# Fitting an antibody to the charged face of RimP

The site on ribosome maturation factor RimP from Vulcanisaeta poses a problem of charge and shape. Lysines and arginines project from a helix and neighbouring strands, interspersed with acidic and hydrophobic residues. Each basic side chain offers both a charged tip and a hydrocarbon stem, and an antibody must make up for any water it strips from those tips.

Target sequence: MKSSLIQRELKALVDGVLKSLEVKSLRYTRVSVRDSKQGLEVSIKIYLESPIRFNSISEVIKVLTSKYGIAPSDIMIYAPHTRAIKLLFTLKR

Starting antibody Fv: VH: QVQLVQSGAEVKKPGSSVKVSCKASGGTADTYILHWVRQAPGQGLEWMGGIYTLNGFTDYNQRFKGRVTITADESTSTAYMELSSLRSEDTAVYYCARSDLVGDSEGAMTYWGQGTLVTVSS VL: DIVMTQTPLSLSVTPGQPASISCRSSQSLLDDDDYNLLHWYLQKPGQSPQLLIYFSSNRFSGVPDRFSGSGSGTDFTLKISRVEAEDVGVYYCMQSFQVPETFGQGTKLEIK

All structures and binding outcomes here are computed predictions, and none comes from an experiment. Antibody residues carry H: for the heavy chain or L: for the light chain, while target residues have no prefix. Numbering is sequential along each chain, without an antibody numbering scheme.

Initially, CDR-H1 and CDR-H3 meet the helix around Arg8 and Lys11, CDR-H2 covers Leu26 to Tyr28, and the aspartates of CDR-L1 face Arg34, Lys45 and Lys86. Each candidate is built on and compared with the baseline, the best design so far.

## The loops around the helix and strands

The L:L30V change is predicted to be roughly neutral for binding. Neither leucine nor valine makes a lasting target contact at this CDR-L1 position, so shortening the side chain plausibly costs little. The baseline stays.

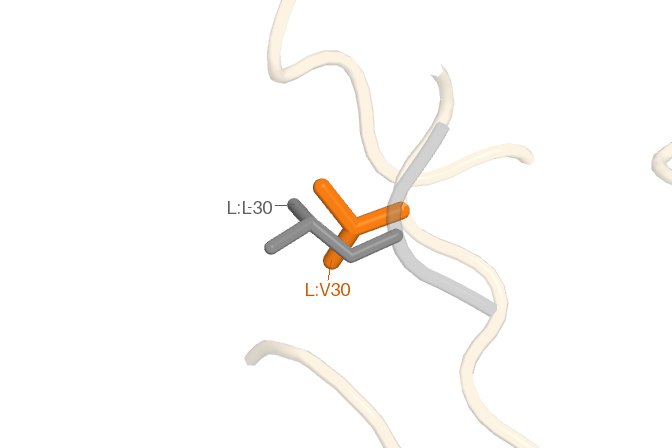
L:L30V, with no target residue near enough to draw; close-ups show old side chains in gray, new ones in orange and target residues in blue. The close-ups each come from a single predicted structure, whose polar contacts are dashed; the text goes by what most predictions agree on, which may be fewer bonds.

Model output for H:T31K with H:E106D: greatly impaired binding. In the baseline, H:Thr31 of CDR-H1 hydrogen-bonds to Lys11, while H:Glu106 of CDR-H3 bonds to Gln7 and forms a salt bridge with Arg30. The candidate cannot be placed reliably. Lysine may repel Lys11 and the shorter aspartate may lack reach, but their effects cannot be separated.

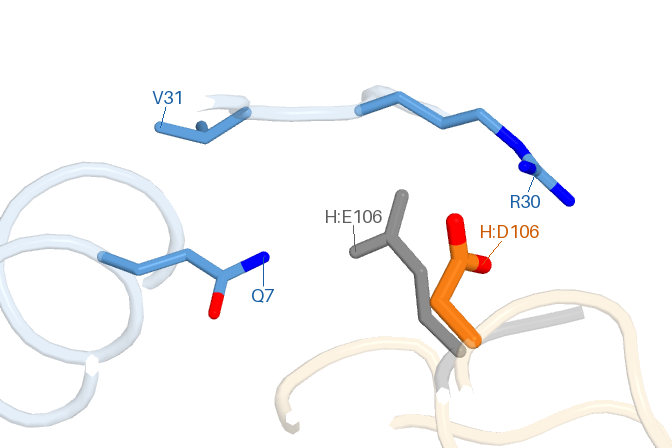
H:E106D laid onto the earlier pose, with Gln7, Arg30 and Val31.

Together, H:F57Y and H:G103K are expected to weaken the complex. H:Phe57 of CDR-H2 originally rests against Arg27 and Glu49, and the backbone of H:Gly103 in CDR-H3 hydrogen-bonds to Gln7. The new pose is uncertain. Lysine could restrict the loop or bring unwelcome charge to the helix, though the added tyrosine hydroxyl could also be responsible.

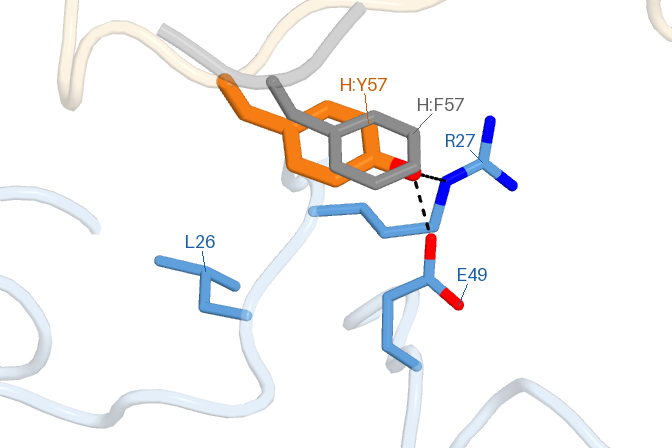
H:F57Y beside Leu26, Arg27 and Glu49.

On its own, H:T31R is predicted to hurt binding severely. A small hydrogen-bonding partner of Lys11 becomes a long cation, and no dependable pose emerges. Bulk and like charge beside the lysine are both plausible causes.

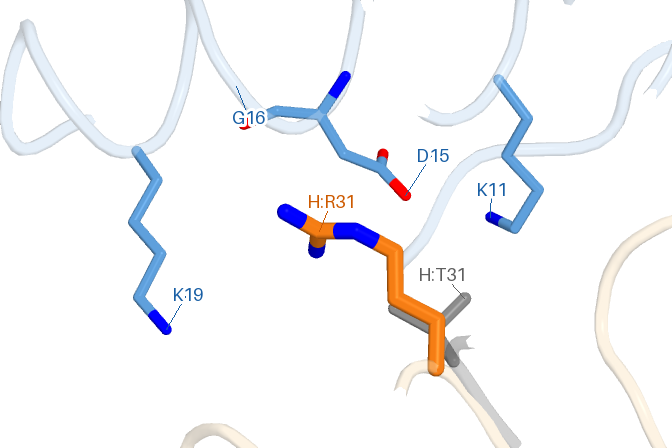
H:T31R laid onto the earlier pose, with Lys11, Asp15, Gly16 and Lys19.

Model output for H:N55L with H:V102L: essentially unaltered binding. In CDR-H2, H:Leu55 trades asparagine's hydrogen bonds to the Leu26 and Arg27 backbone for packing against Lys19 and Leu26. In CDR-H3, H:Leu102 keeps valine's contacts with Arg8 and Lys11 and adds Gln7, while H:Tyr52 newly engages Arg27. Gains and losses may cancel, and neither mutation is kept.

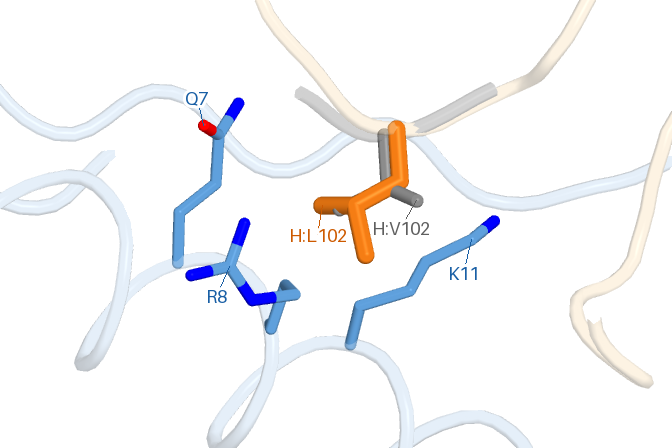
H:V102L beside Gln7, Arg8 and Lys11.

The pair H:L54Y and L:D33E is expected to weaken the complex greatly. In the baseline, H:Leu54 lies against Asp15 and Leu26, while L:Asp33 hydrogen-bonds to Ser43 and pairs with Lys45 and Lys86. Both replacements are larger, so either could upset a close fit, but there is no trustworthy pose to check.

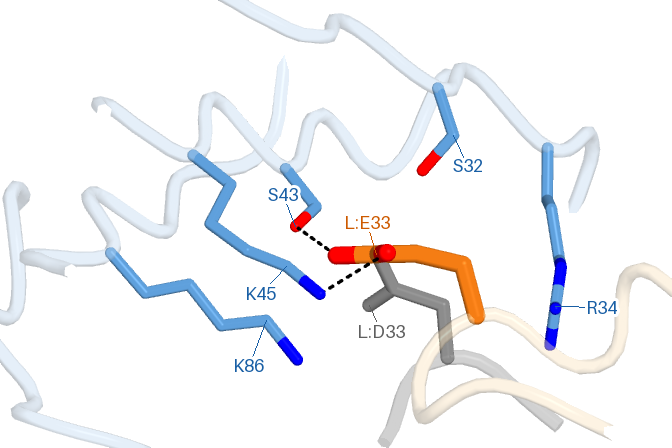
L:D33E among Ser32, Arg34, Ser43, Lys45 and Lys86.

## CDR-L2 and the heavy-chain contacts

The L:S56A change is predicted to help binding. This CDR-L2 position has no stable target contact before or after. Elsewhere, H:Tyr52 gains hydrogen bonds to Lys11 and Asp15 and packing against Arg27, while H:Leu54 leaves Leu26 and H:Leu101 leaves Tyr28. The effect seems indirect, and the contacts do not reveal how it arises. This candidate becomes the baseline.

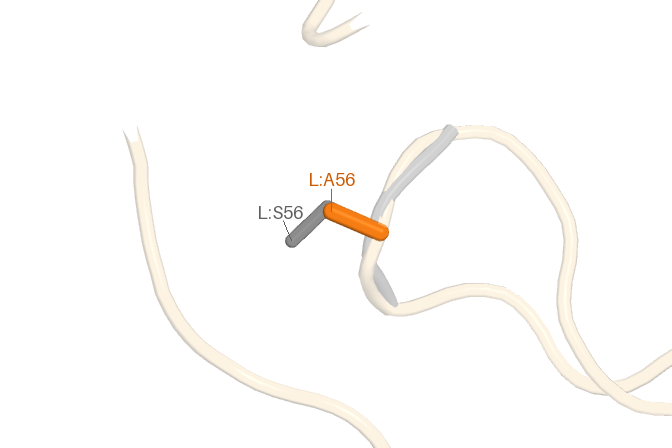
L:S56A, with no target residue close enough to show.

Model output for H:L101D: impaired binding. H:Leu101 in CDR-H3 leans on Lys11, and aspartate keeps that contact while adding a salt bridge. The contacts alone do not explain the decline. One possibility is that dehydrating the carboxylate costs more than the ion pair returns.

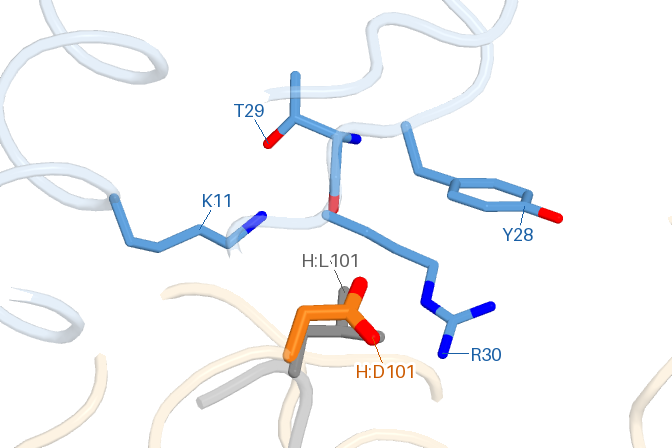
H:L101D with Lys11, Tyr28, Thr29 and Arg30.

H:F57Q is expected to weaken the complex sharply. Phenylalanine gives Arg27 and Glu49 a broad, flat surface to lie against, whereas the glutamine candidate finds no reliable placement. A flexible polar amide probably cannot replace the packing of the ring.

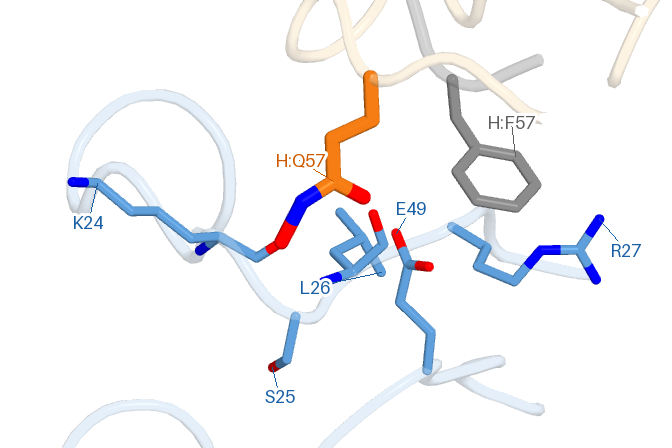
H:F57Q with Lys24, Ser25, Leu26, Arg27 and Glu49.

## CDR-L1 and the interface tyrosines

The L:D32Y change is predicted to hurt binding badly. L:Asp32 forms salt bridges with Lys45 and Lys86, makes a backbone hydrogen bond to Lys86, and nestles against Lys45 and Pro80. Tyrosine removes the charge and adds bulk. Either could matter, although the resulting pose is unresolved.

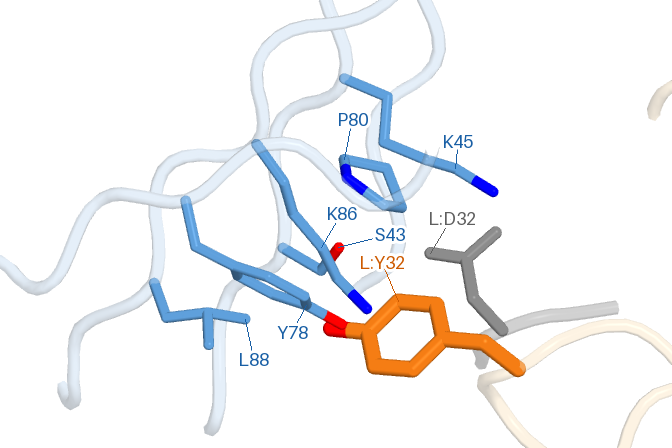
L:D32Y laid onto the earlier pose, with neighbours including Lys45, Pro80 and Lys86.

Model output for L:Y35E: impaired binding. In this baseline, L:Tyr35 hydrogen-bonds to Ser32 and Arg34 and lies along Arg34. Glutamate only grazes Arg30. H:Tyr52 also loses its contacts with Lys11, Asp15 and Arg27, though H:Leu101 regains Tyr28. Even among arginines, negative charge appears a poor substitute for tyrosine's shape and reach.

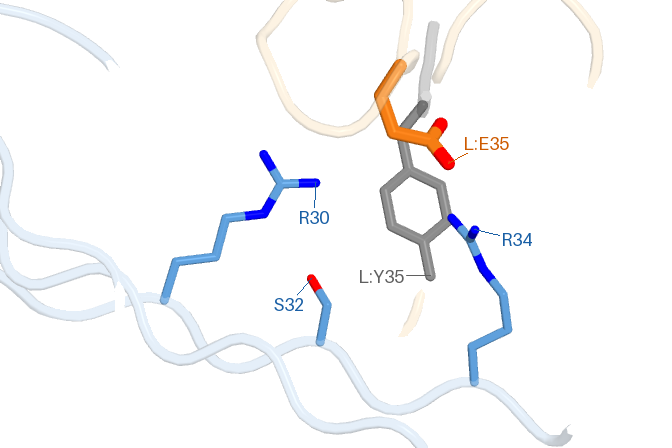
L:Y35E near Arg30, Ser32 and Arg34.

Combining H:Y52G with H:L101F is expected to weaken the complex greatly. Glycine gives up the CDR-H2 tyrosine's hydrogen bonds to Lys11 and Asp15 and its packing against Arg27 and Tyr28. H:Phe101 keeps Lys11 and adds Tyr28, and H:Leu54 recovers Leu26, but L:Tyr35 stops lying along Arg34. Removing H:Tyr52 is the likelier cause, though it is not tested alone.

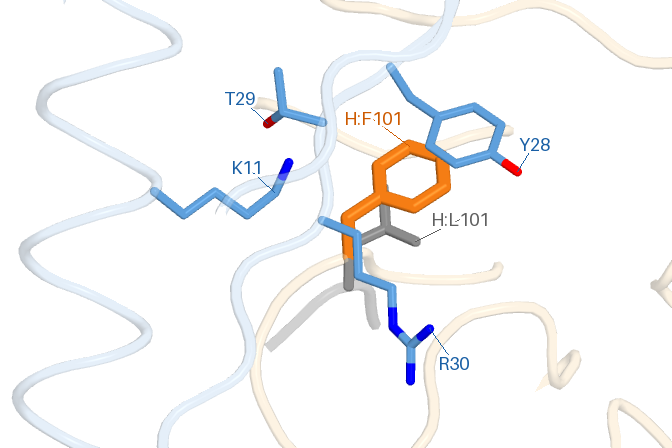
H:L101F with Lys11, Tyr28, Thr29 and Arg30.

The L:D32E change is predicted to hurt binding severely. Glutamate retains the charge that pairs with Lys45 and Lys86, yet the candidate has no convincing pose. Taken with the tyrosine result, this suggests that the position needs aspartate's short reach, and that charge alone is insufficient.

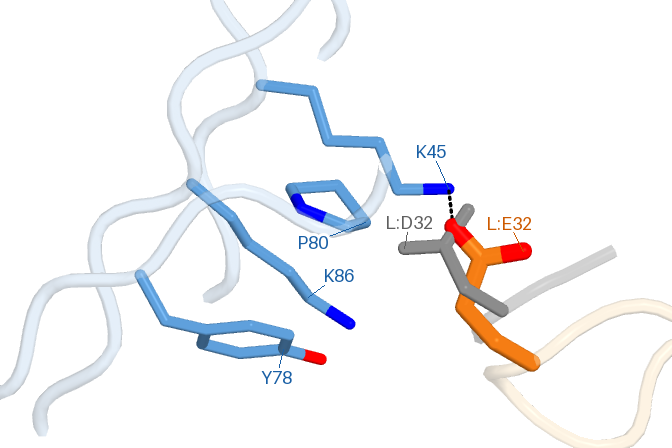
L:D32E with Lys45, Tyr78, Pro80 and Lys86.

## The helix and the loops facing it

Model output for H:T31R with H:L54D: impaired binding. H:Thr31, which hydrogen-bonds to Asp15 in this baseline, gives way to an arginine that forms a salt bridge there. However, H:Asp54 loses leucine's packing against Asp15 and Lys19, H:Asp30 parts from Arg8, and H:Tyr52 switches its hydrogen bonding from the helix to Arg27. Fresh contacts with Tyr28 and Arg30 apparently do not compensate. Since H:T31R also fares poorly alone, H:L54D cannot simply take the blame.

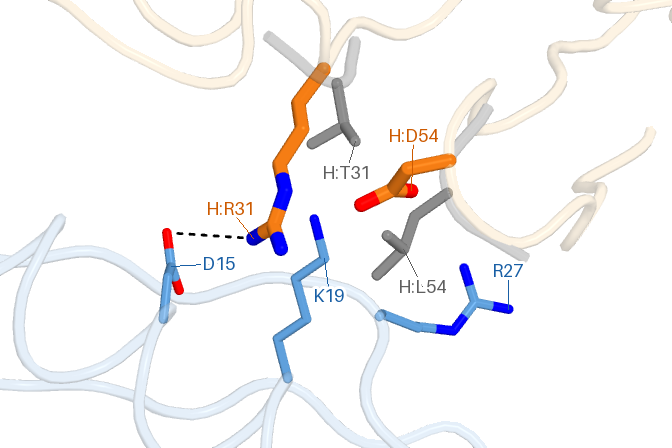
H:T31R and H:L54D with Asp15, Lys19 and Arg27, the old binder laid onto the new pose.

H:L101S with L:D34G is expected to weaken the complex. Serine merely brushes Lys11, where leucine sits against it. In CDR-L1, glycine drops aspartate's marginal contact with Arg34, and L:Tyr35 loses its packing there too. Reduced hydrophobic surface or a looser light-chain loop could each contribute.

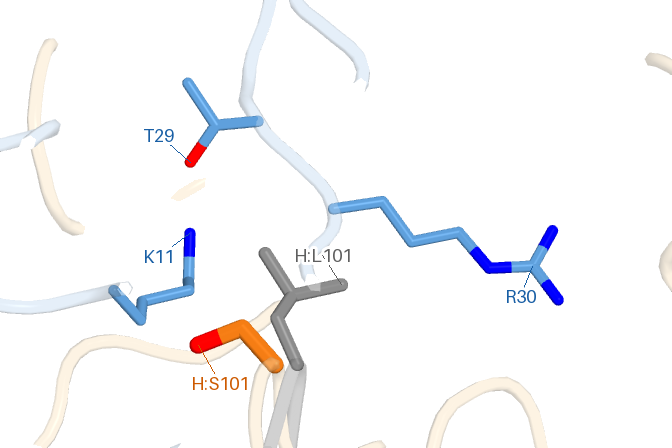
H:L101S near Lys11, Thr29 and Arg30.

The combination of H:V102D and H:G107L is predicted to help binding. In CDR-H3, H:Leu107 settles against Tyr28 and Arg30, where glycine scarcely reaches Arg30. H:Asp102 abandons valine's packing against Arg8 and Lys11 and sits near the like-charged Asp15. H:Leu54 regains Leu26 and H:Asn55 adds contacts with Val23 and Lys24, while H:Asp30 and H:Tyr52 lose their polar links to the helix. The new contacts may outweigh these costs, but neither mutation can be credited alone. Both enter the baseline.

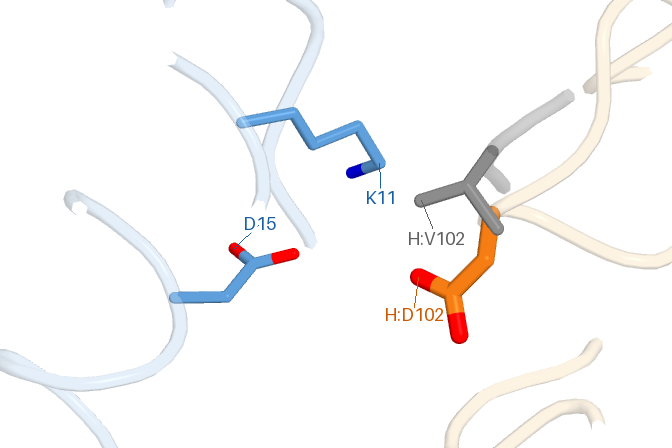
H:V102D with Lys11 and Asp15, the old binder laid onto the new pose.

Model output for H:A29S: binding about unaltered. Neither residue holds a target contact from this CDR-H1 position. The close approach of H:Asp102 to Asp15 disappears without evident benefit, and the mutation is not carried forward.

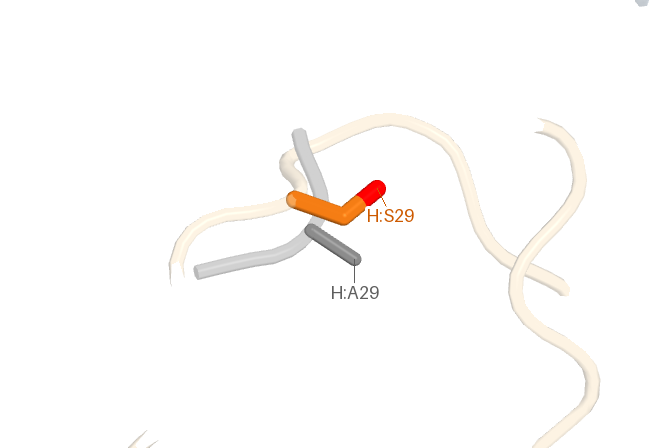
H:A29S, with no target residue within drawing distance.

Together, H:T31N and H:I33V are expected to strengthen the complex. By this stage H:Thr31 only skims Lys19, whereas asparagine hydrogen-bonds to the Arg27 backbone. Its CDR-H1 neighbour makes no persistent contact as either H:Ile33 or H:Val33. H:Asp102 gains a salt bridge to Lys19, H:Leu101 a backbone hydrogen bond to Lys11, and H:Glu106 packing against Tyr28. Meanwhile H:Leu107 leaves Tyr28, and CDR-L1 loosens its hold on Lys45. The small amide may help reseat the loops, though valine could contribute from within. This candidate becomes the baseline.

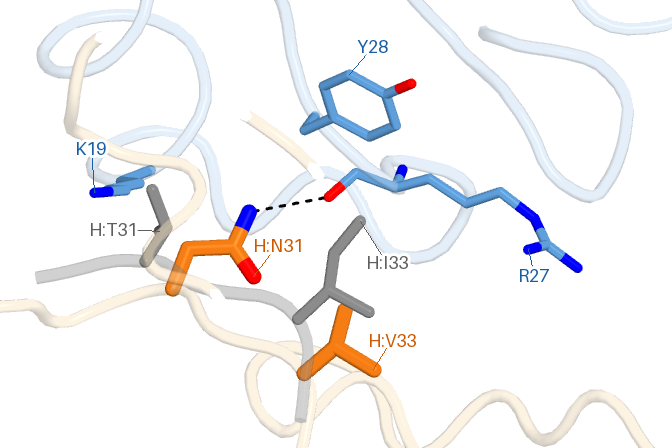
H:T31N and H:I33V with Lys19, Arg27 and Tyr28.

## The interface as a whole

The best design carries L:S56A, H:V102D, H:G107L, H:T31N and H:I33V. It is predicted to bind far better than the starting antibody, and its interface is modelled with confidence.

Final sequence: VH: QVQLVQSGAEVKKPGSSVKVSCKASGGTADNYVLHWVRQAPGQGLEWMGGIYTLNGFTDYNQRFKGRVTITADESTSTAYMELSSLRSEDTAVYYCARSDLDGDSELAMTYWGQGTLVTVSS VL: DIVMTQTPLSLSVTPGQPASISCRSSQSLLDDDDYNLLHWYLQKPGQSPQLLIYFASNRFSGVPDRFSGSGSGTDFTLKISRVEAEDVGVYYCMQSFQVPETFGQGTKLEIK

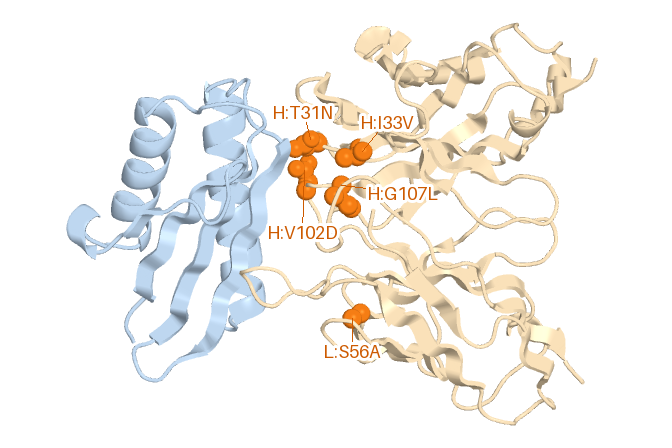
The final complex, with the target in pale blue, the binder in pale orange and side chains that differ from the start as orange spheres.

The predictions favor precisely placed acids against this target's basic residues. The run from L:Asp31 to L:Asp34 meets Arg30, Arg34, Lys45 and Lys86, with aspartate preferred even to glutamate at L:Asp32. On the heavy chain, H:Asp59 pairs with Arg27, H:Asp102 with Lys19, H:Asp104 with Arg8 and H:Glu106 with Arg30.

Between these charges, they favor aromatic rings at H:Tyr52, H:Phe57 and L:Tyr35, lying against arginines, and hydrophobic side chains at H:Leu54 and H:Leu101, against Leu26 and Tyr28. Compact amides at H:Asn31 and H:Asn55 suit the target backbone from Val23 to Arg27, although leucine is tolerated at the latter position in one paired candidate. Positions without direct contact, such as L:Ala56, can matter too.

They disfavor long cations in place of H:Thr31, larger side chains in place of L:Asp32, and removal of the aromatic rings. Acids are also best avoided at H:Leu101 and L:Tyr35, where the existing uncharged side chains are predicted to serve better despite the positive charges nearby.